# Editing an antibody against a Leuconostoc bacteriocin immunity protein

An aspartate sat on a helix of the Leuconostoc bacteriocin immunity protein, a negative charge among greasy isoleucine and methionine side chains. The starting design, an antibody Fv, was modelled across that patch. Every structure and outcome here was computed, not measured in an assay.

Target: MNSQKQQLWDNMSVLVTDNTLSEMEKEILGIANKALRGGLDEEMIAIDLKHELSFLSSNQPLSKNMGPFLTELSRLYLDYDRRDNMSI

Starting Fv: VH: QITLKESGPTLVKPTQTLTLTCTFSGFWEYLRFGAVSWIRQPPGKALEWLASINRNDGKHYNPSLKSRLTVTKDTSKNQVVLTMTNMDPVDTATYYCARETGSFIAYWGQGTLVTVSS VL: DIQMTQSPSSLSTSVGDRVTITCRASQDISNVLAWYQQKPGKAPKLLIYDATRLLSGVASRFSGSGSGTDFTFTISSLQPEDVATYFCQQGYTTLWTFGQGTKLEIK

The two are predicted to dock like this:
Amino acid sequence: MNSQKQQLWDNMSVLVTDNTLSEMEKEILGIANKALRGGLDEEMIAIDLKHELSFLSSNQPLSKNMGPFLTELSRLYLDYDRRDNMSI
Amino acid sequence: QITLKESGPTLVKPTQTLTLTCTFSGFWEYLRFGAVSWIRQPPGKALEWLASINRNDGKHYNPSLKSRLTVTKDTSKNQVVLTMTNMDPVDTATYYCARETGSFIAYWGQGTLVTVSS
Amino acid sequence: DIQMTQSPSSLSTSVGDRVTITCRASQDISNVLAWYQQKPGKAPKLLIYDATRLLSGVASRFSGSGSGTDFTFTISSLQPEDVATYFCQQGYTTLWTFGQGTKLEIK
């Protein structure tokens, strides 16, 4: 994992405790962080996390501090949008 | 660690209904981030995607088999269930449950061979 | 339905050789193609997604290329543990379809 990807995940671990995030945002990041610390593949976590956050954003605006995180996640981990995420 | 395991009958008679259960363990909370799908592989043949069910109970079915398939989930038991009606010997295959990630499959069950014969 | 056609259906070659397998889609699928490895009696293992992207933990001798309708999977230097069936999968449409597979053996 390169240094930019490592920094992304380090930023996520801080963001999980950010009280300006919604409960849903903290829950999603918390599950992803637990999976990462549990040794699941970070590229698979990135794809899943991006889809979860994209789905959440289609229902409500994301918190201000989530924007930079989602932007960097999407830049570092490109993938095709799944058919279930077309509403995003 | 994520684990998916298929369970159900290994021998089914023609015309009977097959019911298979996929049970998740390990980081099961994480599995809800993606759709769970069923895929089969006849001996020596290509994989065939059958059905999926996502976190919002949205369902997709292979159009050629749609009239015979039902997929449901029971989140309290960490299970997804496939029902396939009117089984025929050509339906003999290994059946996999799988967890979709993006437009691909990163997590597979070990598979269960279902034989359809008299 | 999008048909995925692989070539060759089987291949027998030597350790250290370069292996090339192709997959052709019946219509444009952009880059939404995955490559899997399946060993006898086991479930498939995802190696490459979005045509070219190698999963972390997958050996660097595996690679993929192509877009649109024509895709290539390459093993730069075949190892004994690479004996398996390899197949492609498109995820571009709601009905995912798989290539028939290429059985790879060592002489």

That aspartate was D48. Numbering is sequential along each chain. Binder residues are labelled heavy or light, and unlabelled residues belong to the target. A script made each candidate by editing the template, meaning the best design so far.

## Heavy Y30->L and light S56->D

Heavy Y30 nestled among I31, A35, L40, I45 and D48, hydrogen bonding to D48 and the M44 backbone. Light S56 only grazed D41 and E43. Relative to the template, leucine and aspartate at these positions seemed to strongly disfavor predicted complex formation.

No reliable pose emerged. Leucine lacks tyrosine's ring and hydroxyl, and the aspartate may have been repelled by its acidic neighbours, so either edit could have been responsible.

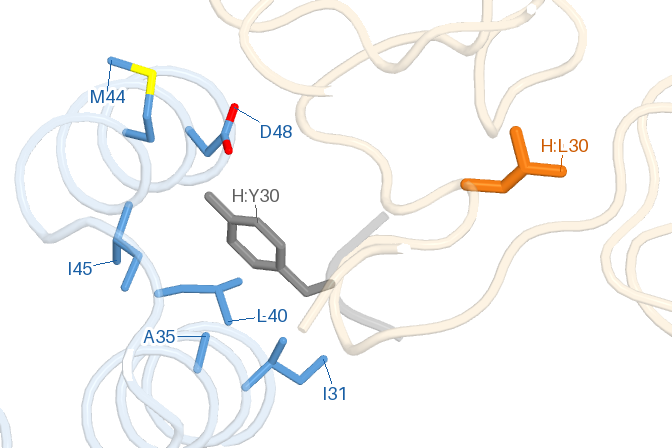
Heavy Y30->L laid onto the earlier pose near I31, L40 and D48, with the old side chain gray, the new one orange and target residues blue. Dashes in these pictures mark polar contacts in a single prediction; the text follows the consensus of the predictions, so the two can differ.

## Heavy F33->Y, N56->L, Y107->N and light Y92->E

Heavy F33 lay against I28, I31, D48 and E52, heavy N56 against F55, and light Y92 against Y80. Heavy Y107 brushed L40 and M44. The variant replacing all four showed poorer predicted binding.

Heavy Y33 hydrogen bonded to the backbone of I28 and A32, but the pose moved and the other new residues found no lasting partners. Those losses probably outweighed the new bonds.

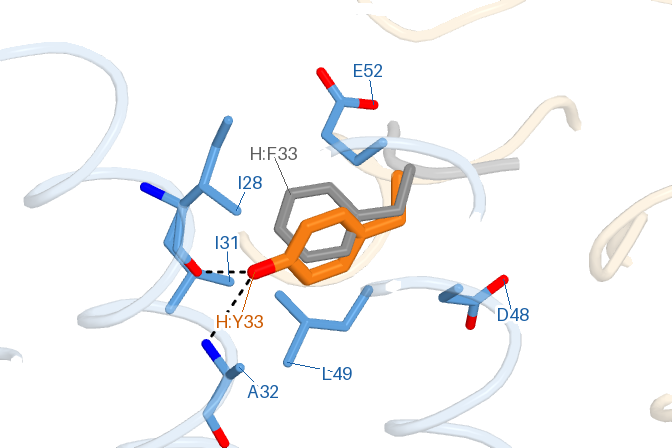
Heavy F33->Y with target I28, I31, A32 and E52.

## Heavy Y30->F, R32->Q, F33->R and S103->R

Heavy Y30 and heavy F33 both covered I31 and D48. Heavy R32 had no stable partner, and heavy S103 skimmed Y80, D81 and R82. Carrying these four edits, the Fv was predicted to be a much weaker binder than the template.

It could not be placed with confidence. Removing the hydroxyl that bonded to D48 may have mattered, though nothing isolated that change.

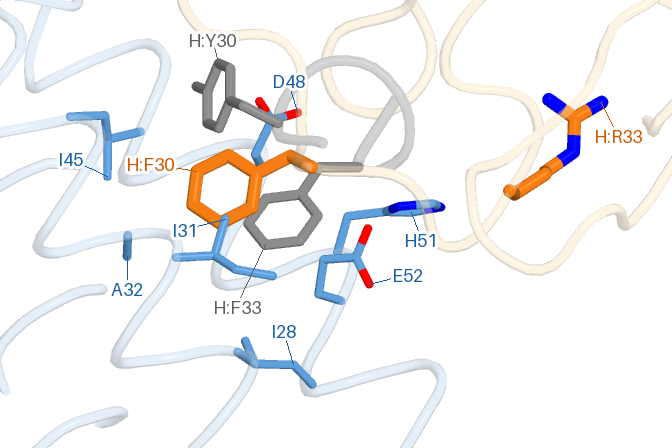
Heavy Y30->F and F33->R with target I28, I31, D48 and E52.

## Heavy Y30->W and F33->K

The same two rings over I31 and D48 became tryptophan and lysine. Where these edits were made, modelled affinity slipped.

The pose was too uncertain for contacts to explain why. Enlarging one ring while removing its neighbour may have upset the fit in this template.

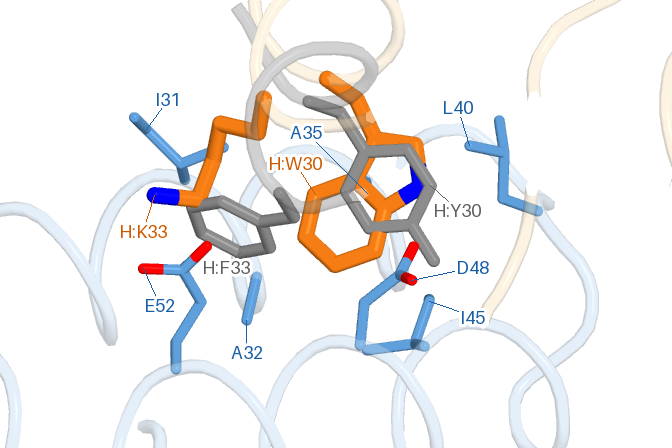
Heavy Y30->W and F33->K with target I31, L40, D48 and E52.

## Heavy R55->S and E100->G

Heavy R55 formed a salt bridge with E52, and heavy E100 did likewise with R82 and R83. For the serine and glycine variant, computed binding strength shrank sharply.

No dependable pose remained. Neither replacement carries a charge, so the loss of ion pairs was a plausible cause.

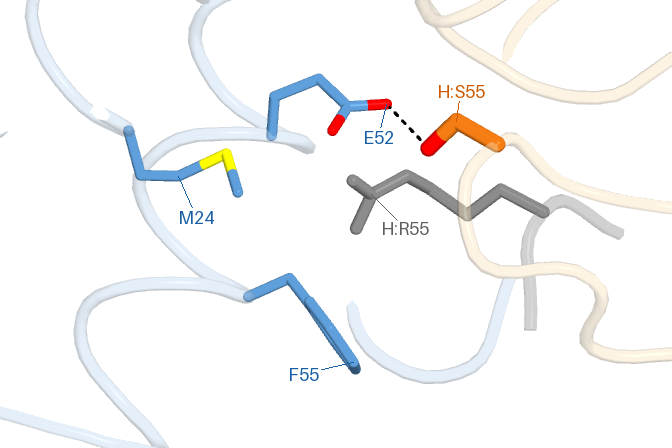
Heavy R55->S with target M24, E52 and F55.

## Heavy E29->D, Y30->W, R55->S and light W96->L

Heavy E29 touched I31 and paired with K34, heavy Y30 filled the pocket beside D48, heavy R55 paired with E52, and light W96 leaned on R83. Together, the edits appeared detrimental to predicted binding.

Heavy D29 preserved its contacts. Heavy W30 held L40 and D48 but not the rest of the pocket, heavy S55 offered E52 only a hydrogen bond, and light L96 let go of R83. The cost may have been spread over several losses.

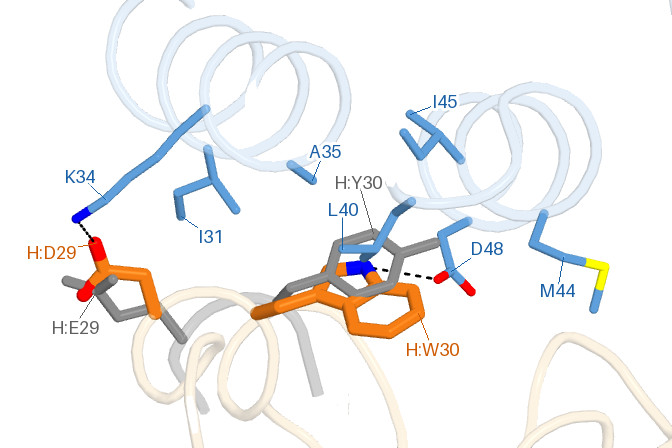
Heavy Y30->W and E29->D with target I31, K34, L40 and D48.

## Heavy N56->R and T101->V

Heavy N56 rested on F55, and heavy T101 on M44, I47 and D48. Relative to the template, arginine and valine seemed to favor complex formation in the prediction, and this candidate became the template.

Heavy R56 kept F55 and added a salt bridge to E52. Heavy V101 kept threonine's neighbours while trading a hydroxyl for a methyl, a likely match for nonpolar M44 and I47. Either edit, or both, could have helped.

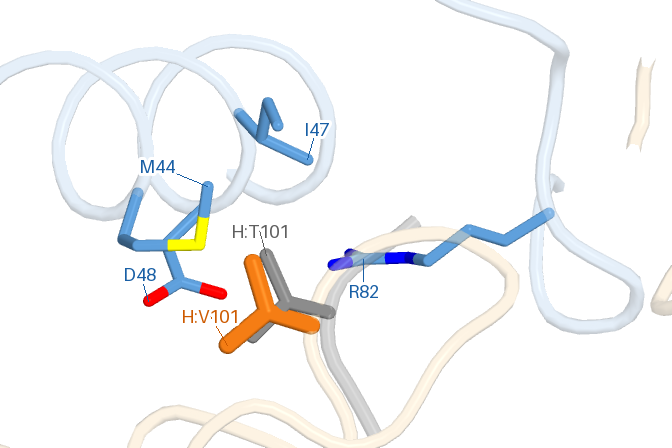
Heavy T101->V with target M44, I47 and D48.

## Heavy E29->D and F104->Q

In the new template, heavy E29 only grazed I31, while heavy F104 pressed on M44. The aspartate and glutamine variant showed essentially unchanged predicted binding and was not kept.

Heavy D29 settled against I31 and paired with K34, whereas heavy Q104 made only glancing contact with M44 and I47. A gain and a loss may have cancelled, or neither mattered much.

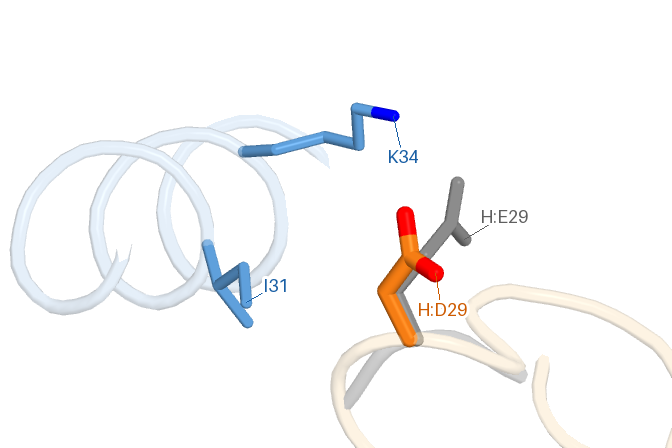
Heavy E29->D with target I31 and K34.

## Heavy E29->D and Y30->W

Heavy E29 again started at the edge of I31, with heavy Y30 among I31, A35, L40, I45 and D48. Carrying aspartate and tryptophan, the Fv was expected to be a weaker binder than the template.

Heavy D29 met I31. Heavy W30 still bonded to D48 but exchanged A35 for A32 as the pose shifted. The larger ring may have fitted awkwardly in these surroundings.

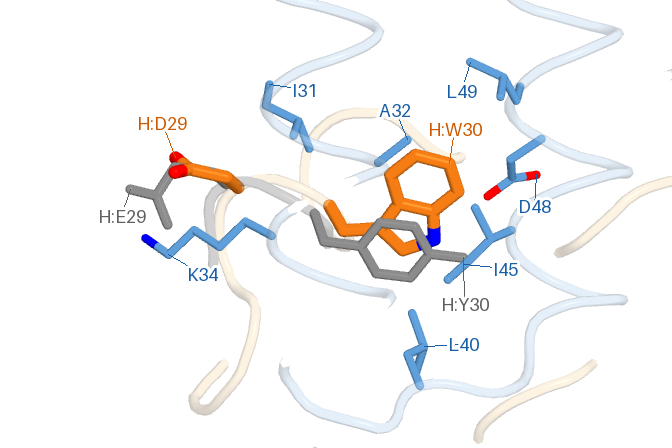
Heavy Y30->W and E29->D with target I31, A32, L40 and D48.

## Heavy N54->K, R55->E, H60->K and G102->S

Heavy N54 touched D84, heavy R55 paired with E52, heavy H60 lay on R83, and heavy G102 skimmed I47 and R82. With all four replaced, computed affinity fell.

The Fv shifted, and of the new residues only heavy S102 held a contact, with R82. Placing glutamate near E52 and lysine near R83 may have set like charges against each other.

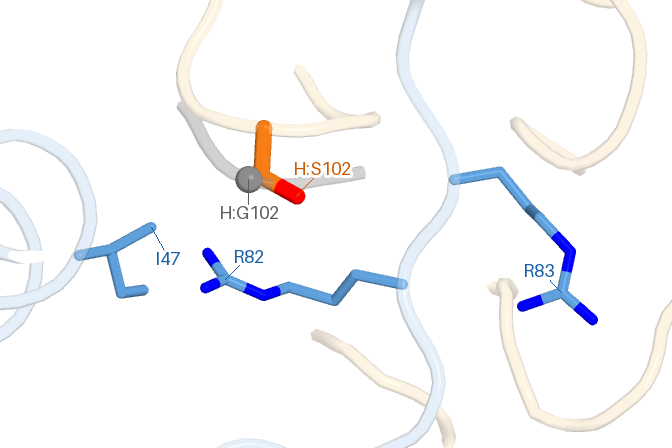
Heavy G102->S with target I47, R82 and R83.

## Heavy H60->Y and G102->D

Heavy H60, against R83, became tyrosine, and heavy G102, just reaching I47 and R82, became aspartate. For this variant, predicted binding strength shrank.

Heavy Y60 bonded to the R83 backbone and heavy D102 paired with R82, while heavy R56 lost its bridge to E52. These contacts did not clearly explain the decline.

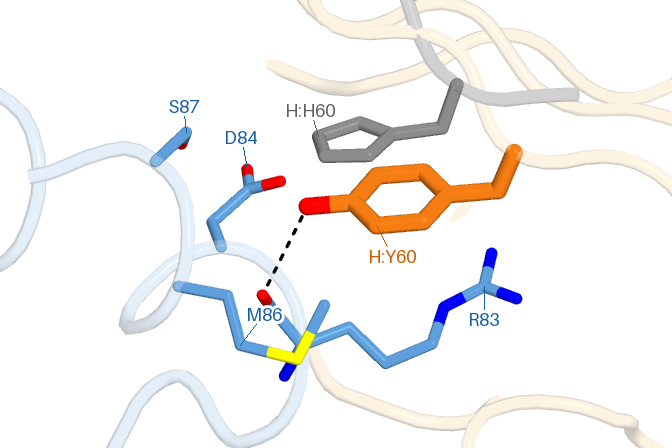
Heavy H60->Y with target R83, D84, M86 and S87.

## Heavy W28->E, E29->D, F33->K and F104->Q

Heavy W28 had no regular partner, and heavy E29 brushed I31. Heavy F33 covered I28, I31, D48 and E52, and heavy F104 touched M44. The combination appeared beneficial to modelled binding, and all four edits entered the template.

Heavy E28 stayed free, heavy D29 met I31, heavy K33 lay along E52, and heavy Q104 grazed I47. The light chain gained contacts with I47, L78 and Y80, though heavy R56 lost its salt bridge. Lysine may have suited this acidic surface, but it had also appeared in a losing candidate, so any benefit probably depended on its neighbours.

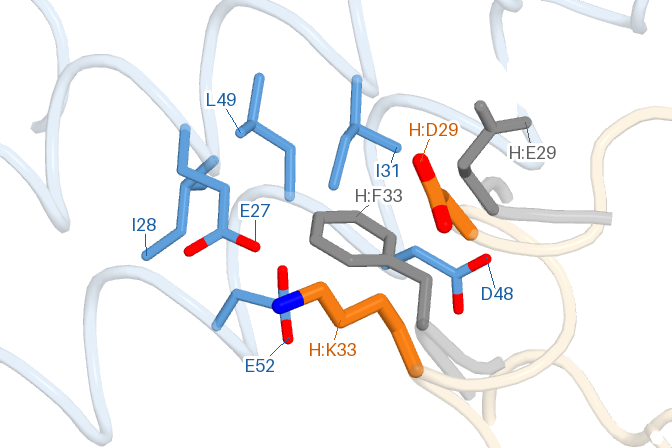
Heavy F33->K and E29->D with target E27, I31, D48 and E52.

## Heavy Y30->T, G58->Y, G102->P and light Y92->P

Heavy Y30 still occupied its pocket and bonded to D48. Heavy G58 had no lasting contact, heavy G102 skimmed I47 and H51, and light Y92 touched R82. Relative to the template, these edits seemed to greatly disfavor computed complex formation.

There was no trustworthy pose to inspect. Threonine was probably too small for the pocket, and the prolines may have distorted their loops.

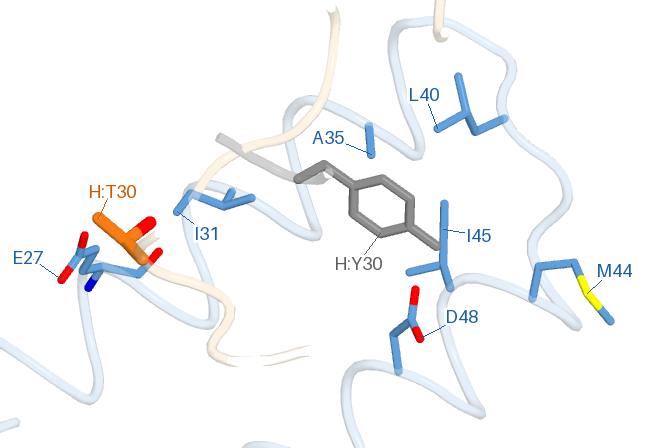
Heavy Y30->T laid onto the earlier pose, with target I31, A35, L40 and D48.

## Heavy R99->G and light G91->A

Heavy R99 formed a salt bridge with D48, while light G91 made no consistent contact. The glycine and alanine variant showed far poorer predicted binding.

Neither new residue engaged the target, and heavy Y30 lost A35 and I45. Heavy R55 picked up D48, evidently without making up the difference. Losing the arginine was the likelier cause, although it was never tested alone.

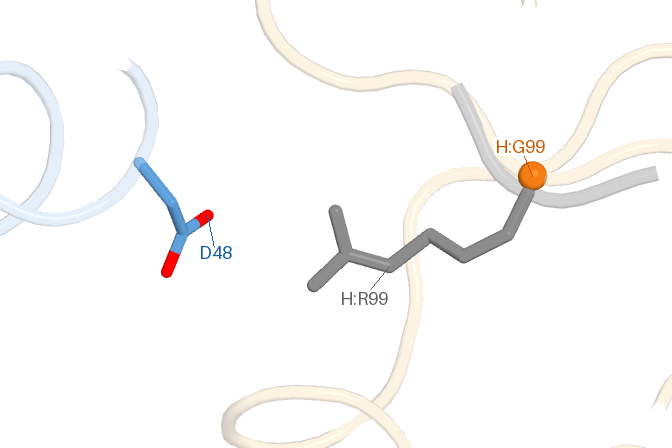
Heavy R99->G with target D48.

## Heavy V101->R and light Y92->D

Heavy V101 sat on M44, I47 and D48, and light Y92 on R82. Carrying arginine and aspartate there, the Fv was modelled as a much weaker binder than the template.

Heavy R101 formed salt bridges with D41, E43 and D79 but left I47 and D48, and light D92 hardly reached R82. The pose moved, pulling heavy D29 off I31 and heavy K33 off E52. New ion pairs apparently could not repay the disturbed fit.

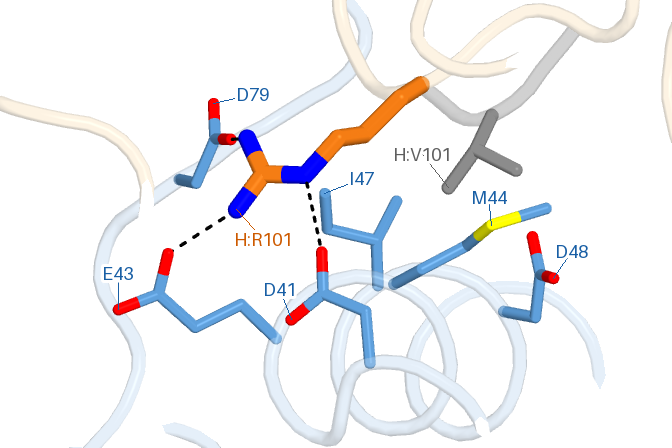
Heavy V101->R with target D41, E43, M44 and D79.

## Heavy Y30->W and light W96->F

Heavy Y30 touched I31, A35, L40 and I45 and bonded to D48, whereas light W96 no longer had a stable partner. Where these edits were made, predicted affinity climbed, and both joined the template.

Heavy W30 kept all those contacts except I45, and light F96 remained unengaged. In the shifted pose, heavy R55 reached E27, heavy F27 reached G39, and heavy Y107 reached M44. Tryptophan at heavy position 30 had featured in three losing candidates, so the remodelled loop around it, or the light edit, may have made the difference.

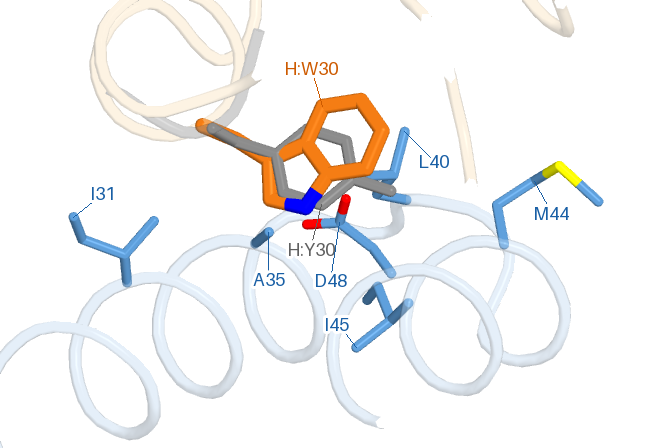
Heavy Y30->W with target I31, A35, L40 and D48.

## Heavy K59->L and light F96->R

Neither heavy K59 nor light F96 touched the target consistently. For the leucine and arginine variant, computed binding strength persisted, and the template stayed as it was.

The replacements found no steady partners either, which probably explained the tolerance.

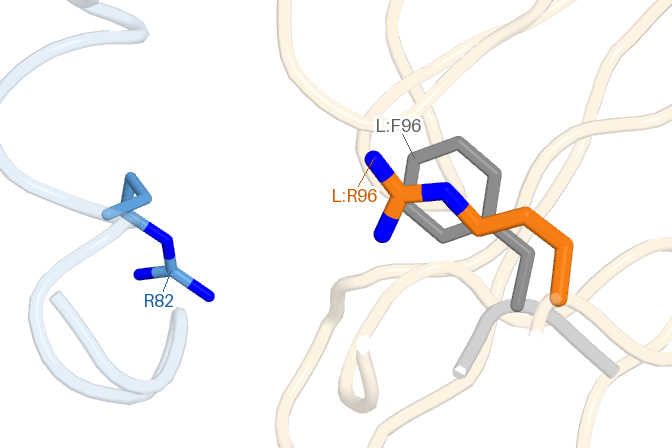
Light F96->R with target R82.

## Light N31->R and Y49->R

Light N31 had no settled contact, while light Y49 lay against E43 and I47 and hydrogen bonded to E43. The two arginines appeared inconsequential for predicted binding and were not carried forward.

Light R31 bonded to Y80, and light R49 paired with E43 while retaining I47. However, heavy W30 lost its hydrogen bond to D48, so gains at the rim may have been offset at the centre.

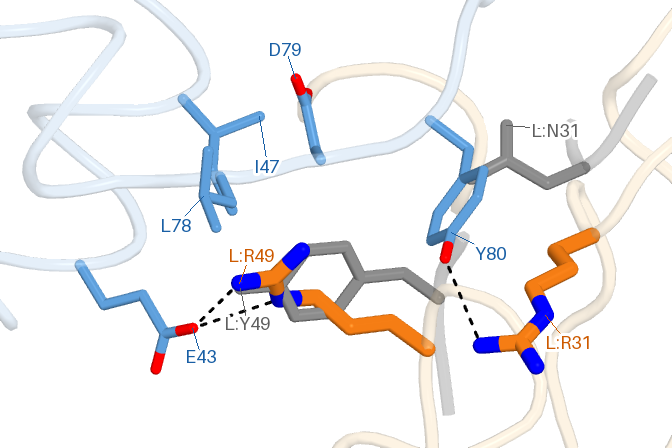
Light Y49->R and N31->R with target E43, I47 and Y80.

## The final design

The best design was the candidate that added heavy Y30->W and light W96->F. It also inherited heavy W28->E, E29->D, F33->K, N56->R, T101->V and F104->Q. Its predicted binding was far better than that of the starting Fv, and its interface was modelled with confidence.

Final Fv: VH: QITLKESGPTLVKPTQTLTLTCTFSGFEDWLRKGAVSWIRQPPGKALEWLASINRRDGKHYNPSLKSRLTVTKDTSKNQVVLTMTNMDPVDTATYYCAREVGSQIAYWGQGTLVTVSS VL: DIQMTQSPSSLSTSVGDRVTITCRASQDISNVLAWYQQKPGKAPKLLIYDATRLLSGVASRFSGSGSGTDFTFTISSLQPEDVATYFCQQGYTTLFTFGQGTKLEIK

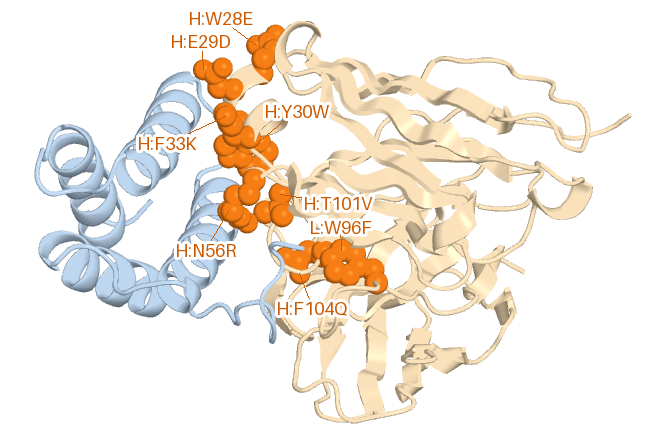
The whole final complex, with the target pale blue, the binder pale orange and side chains that differ from the start as orange spheres.

## What this target wants from a binder

The predictions favored a grip on D48 and its nonpolar surroundings. Heavy position 30 suited an aromatic ring able to donate a hydrogen bond to D48 while covering I31, A35 and L40: tyrosine or, in the final setting, tryptophan. Heavy R99 supplied the countercharge, and a compact valine at heavy position 101 fitted against M44 and I47. Heavy F27, heavy Y107 and light L55 extended the cover over L40 and M44.

Around that core, the favored design matched the target's charges. Heavy K33 and heavy R55 paired with E27, heavy R55 and heavy R56 with E52, and heavy D29 with K34. The original contacts with R82, R83 and D84 were absent from the final interface and seemed dispensable in that pose.

Because edits always came in groups, the warnings remain inferences. The predictions argued against small or aliphatic residues at heavy position 30, removing arginine at heavy positions 55 or 99, and a long charged side chain at heavy position 101. They gave no reward for extra salt bridges at the rim when the contacts around D48 loosened.